Target, holo-[acyl-carrier-protein] synthase from Planctomycetota: MTIHRLGTHIVECARIANMIAQHGELFLERVYSIGEIEYCGQQGSPHHLYAARWAAKEAVLKVLMTRKTAGIRWTELEVVVDSDGEPRVVLSGRAKKMAEEIGIDEILLTIAHCRTYATATAISLLEDPSSYAD

Starting binder, a 119-residue nanobody: QVQLAETGGGLVQPGGARTLSCAASESLPDDTIMGWYRQAPGKPRELVAEISSDGGAKYGDSLKGRFTISRDNAANTVNLQMNNLAPEDTALYYCNAYRTGDNTYPDYWGQGTQVTVSS

Modelled complex:
């Protein structure tokens, strides 16, 4: 495994709360998958969870692109929580094709938040050249 | 400030076809996603179709393959071909443009064009 890129992003939870208040369902459906909306919406105070996923998507964009030129949709960068409660990203559409073209084998993701901020770090790992039997 | 101008609305008979066009007032960045939303009376605004600058399209679930989105980057236009129109397609259709990333909000909206399918 060879490290390809590292990306980090921090966002104020209040910024995401304001976007939700100002744009409502259109903002949510543009940025988050149905699964993400269901997961976050089941919580009593979901704005931290939405902000955390925003930070994660921004961090993942940084490991996929050198600049913001690809036209990747937000929903192509889905954050899921596994059975152990650990976050991971599932790529689809253009994001998935880009990762395949680059040769990304795995994207590592970690998320943290407090009352005021959410942050995420992503690391993309390239396919090991020895996977071709050499 | 980018302005989006829709054309092509009007009255259509059931089963008919119509093409909506949206022109942007200036060239848009190559990571811009353009598309169409619609809002029927008493209903929330919903995605009809959107398309990236490289031609990747996404359609709303309710359209059953009757609509096709296309984009001309040189003309800064996006078109929506609507076929086999039914009364439930009656709505105000809005052009939209947005970018993925920290600086993508607010997005741009047109004023909308009415499509009415007679019952």
């Amino acid at each position: 495994m060879t490290i390809h890129r590292l990306g980090t992003h921090i966002v104020e939870c209040a910024r995401i709360a304001n976007m939700i208040a100002q744009h409502g369902e259109l903002f949510l459906e543009r940025v988050y998958s149905i699964g993400e909306i269901e997961y976050c919406g089941q919580q009593g105070s979901p704005h931290h969870l939405y902000a955390a996923r925003w930070a994660a998507k921004e961090a993942v964009l940084k490991v996929l692109m050198t600049r913001k030129t690809a036209g990747i949709r937000w929903t192509e960068l889905e954050v899921v929580v596994d059975s152990d409660g650990e976050p991971r990203v599932v790529l689809s559409g253009r994001a998935k094709k880009m990762a395949e073209e680059i040769g990304i084998d795995e994207i590592l993701l970690t998320i943290a938040h407090c009352r005021t901020y959410a942050t995420a770090t992503a690391i993309s790992l390239l396919e090991d050249p020895s996977s071709y039997a050499d | 400030q980018v302005q989006l101008a829709e054309t092509g609305g009007g009255l259509v008979q059931p089963g008919g076809a119509r093409t909506l066009s949206c022109a942007a007032s200036e060239s848009l960045p190559d990571d811009t996603i353009m598309g169409w939303y619609r809002q029927a009376p008493g209903k929330p605004r919903e995605l009809v179709a959107e398309i990236s600058s490289d031609g990747g399209a996404k359609y709303g679930d309710s359209l059953k393959g009757r609509f096709t989105i296309s984009r001309d980057n040189a003309a800064n236009t996006v078109n929506l071909q609507m076929n086999n129109l039914a009364p439930e397609d009656t709505a105000l259709y809005y052009c939209n443009a947005y970018r993925t990333g920290d600086n993508t909000y607010p997005d741009y909206w047109g004023q909308g064009t009415q499509v009415t399918v007679s019952s």

The site combines basic target residues (R15, R30, K68, R73, R94) with hydrophobic ones (M19, L26, F27, W74). The binder's Y37, N96, Y98 and D107 gather around target R30, its I33, E50, G56 and K58 around target R73, and its CDR3 loop reaches target W74 and R15.

Numbering is sequential along each chain, not an antibody scheme, and all mutations are in the binder. Every structure and outcome here is computed, not measured. Each design is compared with the baseline, the best design so far.

Does the A57Y variant show enhanced predicted affinity over the baseline?

Prediction: No, comparable. In CDR2, alanine only grazes target R73, and the much larger tyrosine does no more. The mutation is not kept.

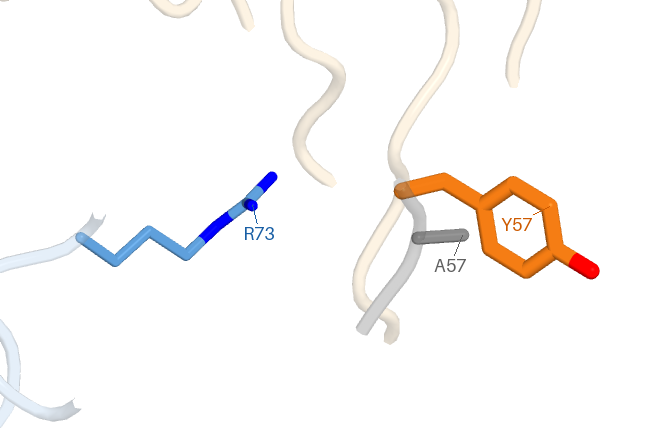
A57Y beside target R73, with the old side chain gray, the new one orange and target residues blue. Here and below, any dashes link polar atoms that lie close in one sampled model; the description keeps to bonds found in a majority of the models.

For binding to the target, is D30M/D31V/Y98P an upgrade or a downgrade?

Prediction: A large downgrade. In the baseline, binder D30 brushes target T69, D31 rests against target K68, and Y98 lies against target R30. The variant cannot be placed reliably. Proline removes the aromatic ring and restricts the CDR3 backbone, but its effect cannot be separated from the loss of two CDR1 acids.

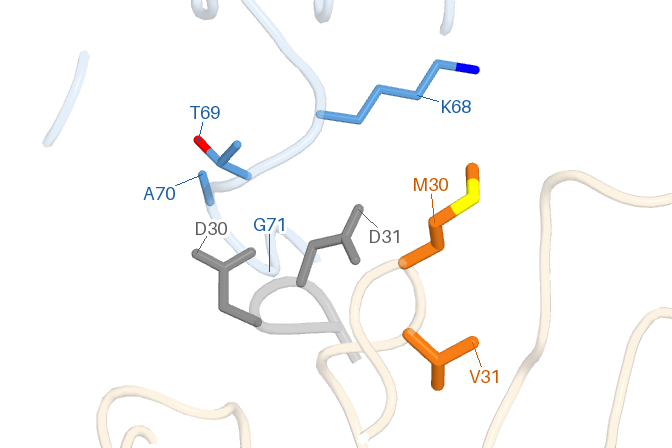
D30M and D31V, laid onto the baseline pose, near target K68 and T69.

Would I33S be considered an affinity-maturing change?

Prediction: No, it sharply erodes computed affinity. I33 in CDR1 sits against target G71 and R73, and with serine no convincing complex forms. A small polar side chain probably cannot replace that nonpolar packing.

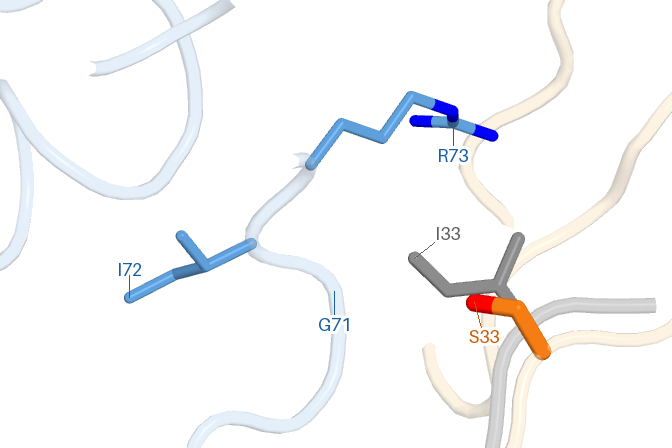
I33S with target G71, I72 and R73.

Would Y98R strengthen how the binder grips the target?

Prediction: No, the modelled grip is far weaker. The tyrosine ring lies against target R30, whereas the arginine variant has no dependable pose. Trading an aromatic partner for another positive charge plausibly turns attraction into repulsion.

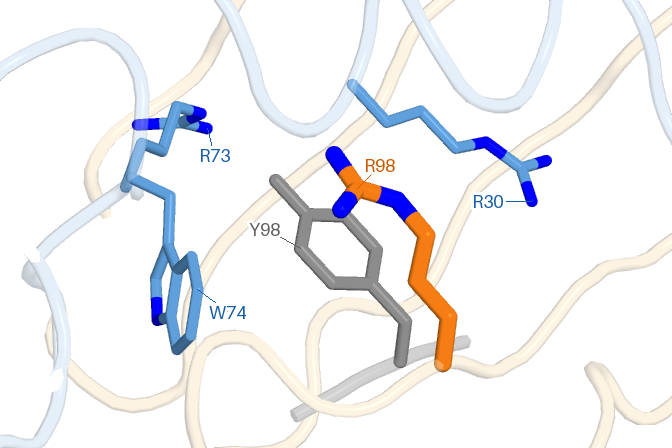
Y98R with target R30, R73 and W74.

Does I33D/T100Y/D102W show enhanced predicted affinity over the baseline?

Prediction: No, greatly diminished. Besides I33, this replaces binder T100, which contacts target L61, I72 and W74 and hydrogen-bonds to the I72 backbone, and binder D102, which forms a salt bridge with target R15. No clear binding mode remains. Lost packing, lost charge pairing and crowding by two large rings in CDR3 could all contribute.

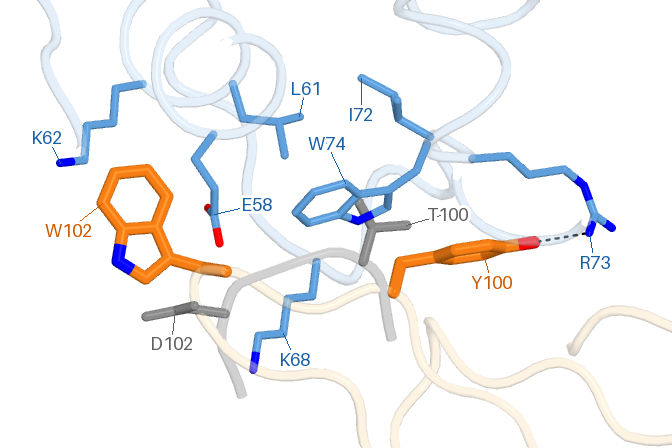
T100Y and D102W among target E58, L61, I72 and W74.

For binding, is Y98L/R99M/D107V an upgrade or a downgrade?

Prediction: A steep downgrade. Binder R99 only skims target W74, but its CDR3 neighbors Y98 and D107 give target R30 a ring to lie against and a salt bridge. Removing both may explain why the variant's placement is uncertain, though no mutation is isolated.

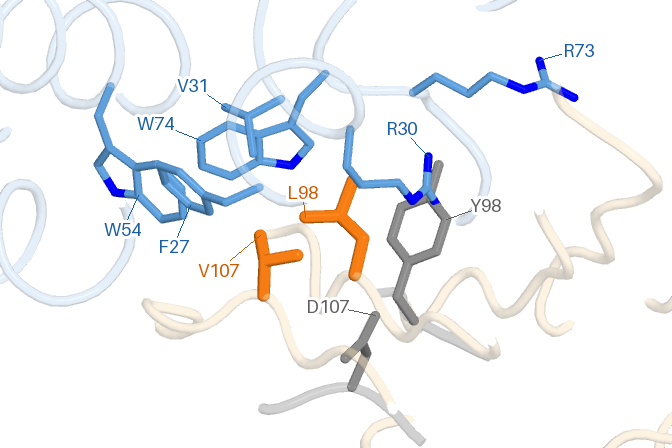
Y98L and D107V near target F27, R30 and V31.

Would D30E/G101A/Y105I count as affinity-maturing?

Prediction: No, it erodes computed affinity. Binder A101 gains packing against target K68, but binder E30 has no stable partner, and I105 only grazes target M19 and F27, where tyrosine packs in the baseline. Binder T100 also loses its hydrogen bond to target I72. The losses apparently outweigh the gain.

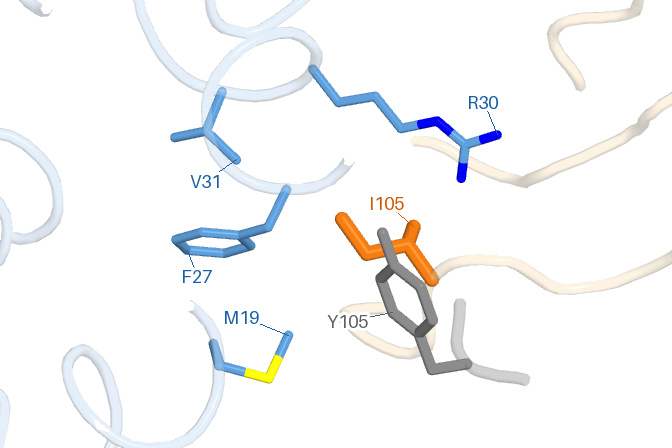
Y105I near target M19 and F27, with the old binder laid onto the new pose.

Would D54Y tighten the binder's grip?

Prediction: No, the expected grip weakens greatly. D54 in CDR2 forms a salt bridge with target R94, and the tyrosine variant finds no reliable position. Either the missing charge or the added bulk could be responsible.

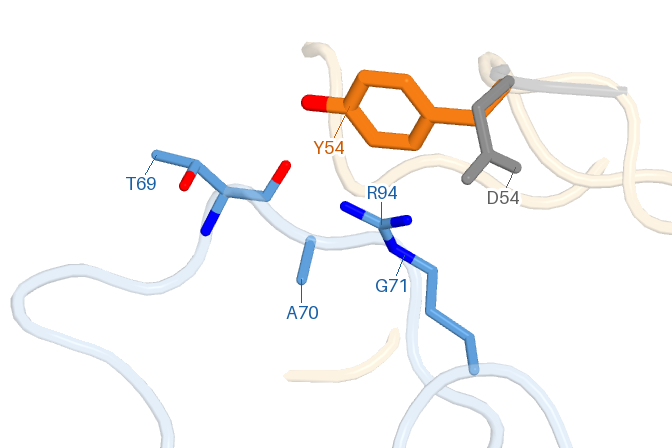
D54Y, laid onto the baseline pose, near target G71 and R94.

Does T100D show enhanced predicted affinity over the baseline?

Prediction: No, greatly diminished. This CDR3 threonine sits among target L61, I72 and W74, and with aspartate no trustworthy pose emerges. Burying a charge among these hydrophobic residues is probably costly.

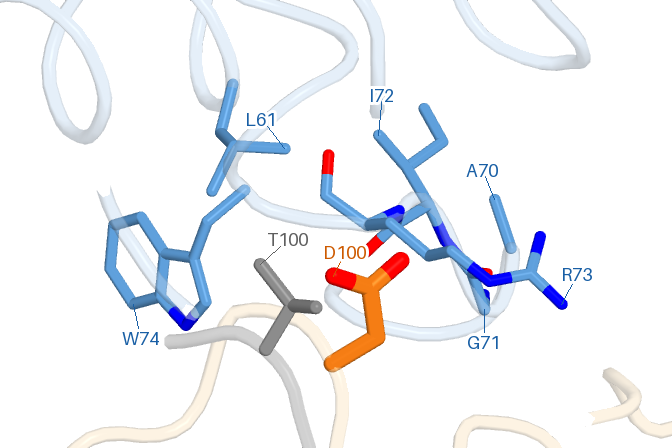
T100D, laid onto the baseline pose, near target L61, I72 and W74.

For binding to the target, is G56N an upgrade or a downgrade?

Prediction: A large upgrade. Asparagine keeps the backbone hydrogen bond that this CDR2 glycine makes to target R73, while binder T104 in CDR3 gains packing against target W74. The local contacts do not explain so large a gain; the loops may settle better overall. G56N joins the baseline.

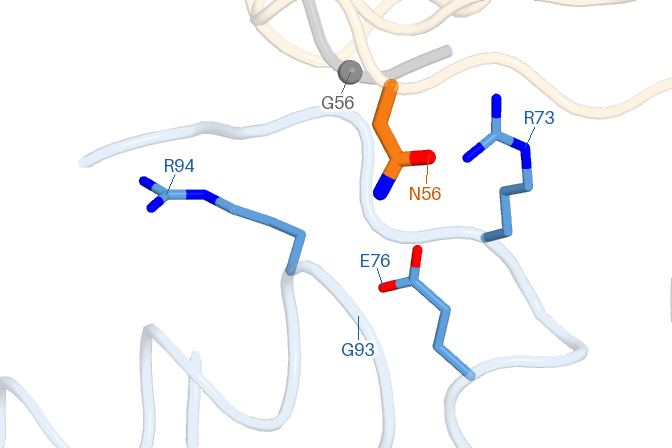
G56N with target R73, E76 and R94.

Would S52D be considered affinity-maturing?

Prediction: No, computed affinity falls sharply. This CDR2 serine lightly touches target G71 and R73. Aspartate brushes target G71 and R94 without forming a salt bridge, and binder Y105 loses a hydrogen bond to target R30, suggesting a disturbance beyond CDR2.

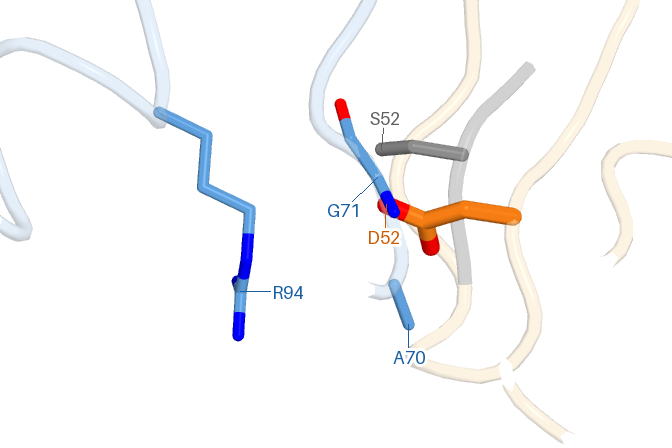
S52D with target A70, G71 and R94.

Would T100S strengthen the grip?

Prediction: No, the modelled grip is much weaker. Serine keeps the hydrogen bond to target I72 and adds a backbone bond to target W74, but no longer packs against either. Binder D102 also loses its salt bridge with target R15. Threonine's methyl group seems to help seat the loop.

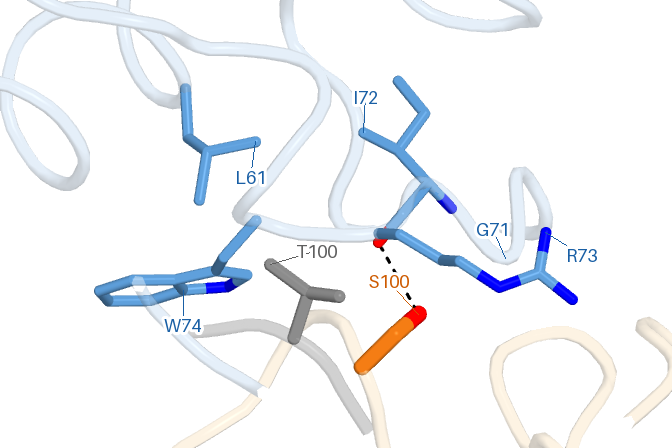
T100S with target L61, I72 and W74.

Does K58G show enhanced predicted affinity?

Prediction: No, greatly diminished. This CDR2 lysine lies along target R73, which glycine hardly reaches. Binder N56 trades its bond to target R73 for one to target E76, and binder Y105 loses its bond to target R30. Lysine's long chain appears useful despite the like charges.

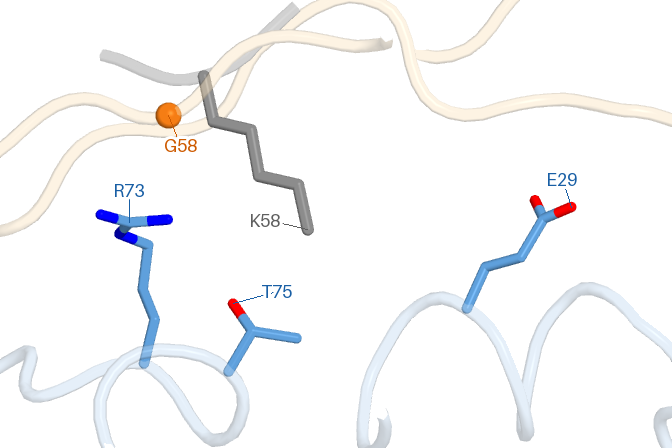
K58G with target E29, R73 and T75.

For binding, is P29S/S52D/T100I an upgrade or a downgrade?

Prediction: A large downgrade. Binder position 29 in CDR1 makes no lasting contact either way, and D52 now rests on target G71. Binder I100 still packs against target I72 and W74 but lacks threonine's hydroxyl for bonding to I72, and binder T104 lets go of W74. No single mutation can be blamed.

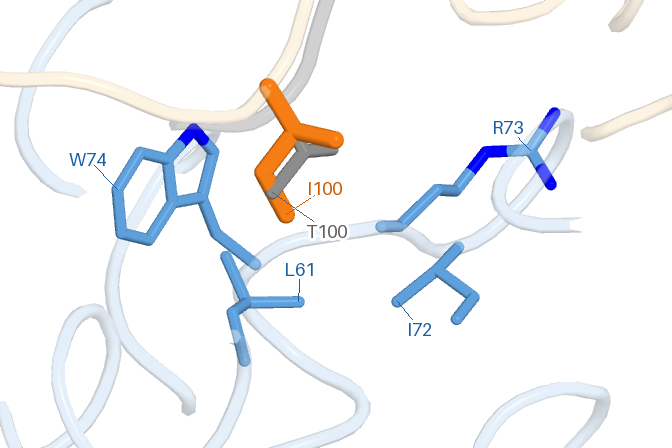
T100I with target L61, I72 and W74.

Would D30N/E50A/Y105N count as affinity-maturing?

Prediction: No, it severely erodes computed affinity. In the baseline, binder D30 rests on target T69, E50 forms a salt bridge with target R73, and Y105 covers target M19, H23 and F27. The variant has no credible pose, plausibly because a charge pair and an aromatic surface disappear together.

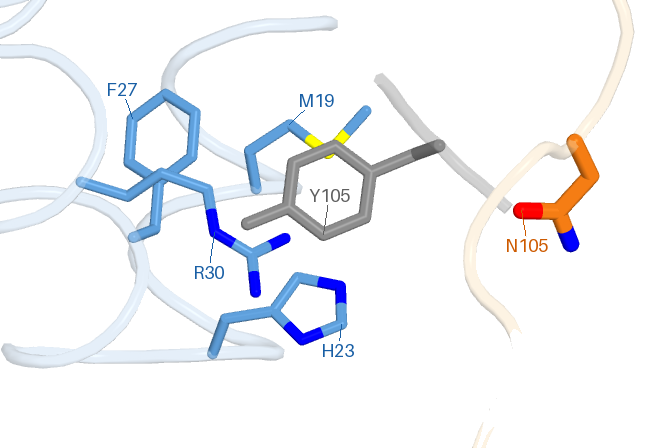
Y105N, laid onto the baseline pose, near target M19, H23, F27 and R30.

Would Y98W/T104M/Y105T strengthen the grip?

Prediction: No, the expected grip is far weaker. Binder W98 still lies against target R30, but the pose shifts: binder position 104 moves from target W74 to M19, and T105 holds nothing steadily. Binder I33 and T100 lose contacts while N56 gains some. Losing the Y105 ring is one possible cause.

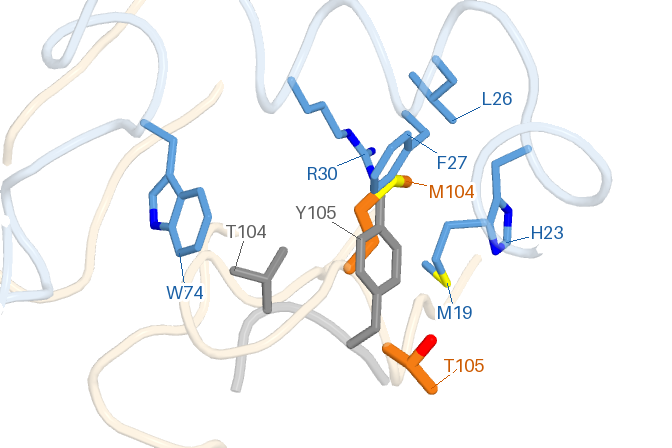
T104M and Y105T near target M19, F27 and W74.

Does D31I/E50T/Y98E show enhanced predicted affinity?

Prediction: No, greatly diminished. Binder D31 only skirts target T69 to G71, whereas binder E50 pairs with target R73 and Y98 supports target R30. The variant cannot be placed with confidence, perhaps because both arginine contacts change at once.

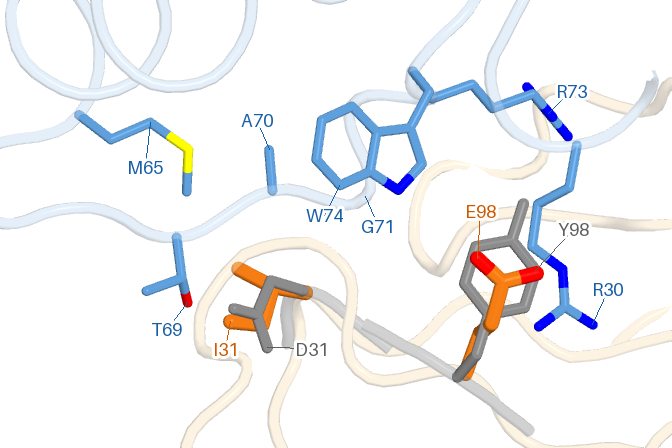
D31I and Y98E, laid onto the baseline pose, near target R30, T69 and R73.

For binding, is S52D/T100I/P106D an upgrade or a downgrade?

Prediction: An upgrade, and all three mutations are kept. The pose shifts, and binder I100 leaves target I72 to pack against target R30, V31, W54 and W74, a largely nonpolar setting that likely suits isoleucine. Binder N103 gains hydrogen bonds to target H9 and the I10 backbone, while binder D102 loses its salt bridge with target R15 and binder T104 leaves target W74. Binder D52 touches only lightly, and position 106 has no stable contact before or after. Since S52D/T100I fares badly alongside P29S, replacing P106 may let CDR3 rearrange, though the comparison does not isolate it.

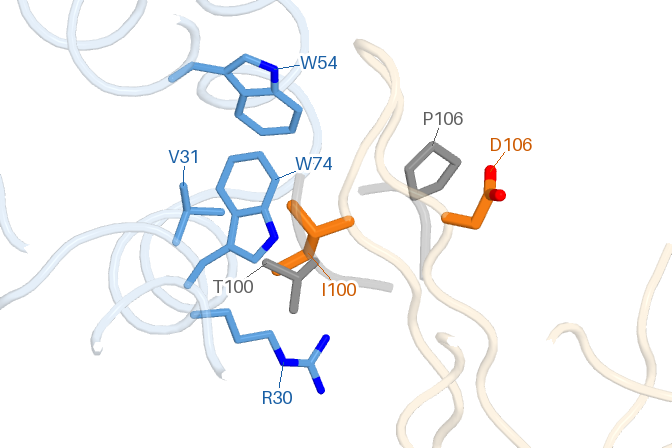
T100I and P106D with target R30, V31, W54 and W74, the old binder laid onto the new pose.

The best design is S52D/G56N/T100I/P106D, predicted to bind far better than the start: QVQLAETGGGLVQPGGARTLSCAASESLPDDTIMGWYRQAPGKPRELVAEIDSDGNAKYGDSLKGRFTISRDNAANTVNLQMNNLAPEDTALYYCNAYRIGDNTYDDYWGQGTQVTVSS

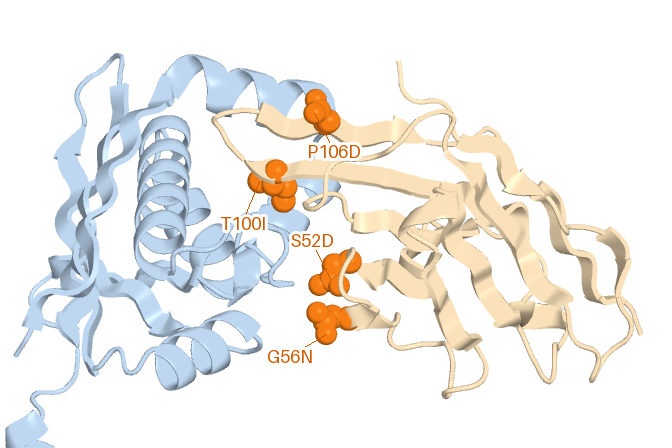
The final complex, with the target pale blue, the binder pale orange and the changed side chains as orange spheres.

The predictions favor a binder that surrounds two target arginines. Target R30 takes aromatic packing from binder Y98 and Y105, hydrogen bonds from Y37 and N96, and a salt bridge from D107. Target R73 takes the binder's nonpolar I33 and acidic E50. Binder Y105 also covers target M19, H23 and F27, while framework residues Y37 and W109 cover target L26. In CDR2, the predictions favor asparagine at 56, which ends up bonded to target R94, and retaining D54 and K58.

At binder position 100 they favor a branched, uncharged side chain: threonine, or isoleucine together with D52 and D106, where N103 reaches target H9 and I10. They disfavor aspartate or serine at 100, arginine at 98, serine at 33, glycine at 58, S52D alone, and the combinations that remove the ring at 105.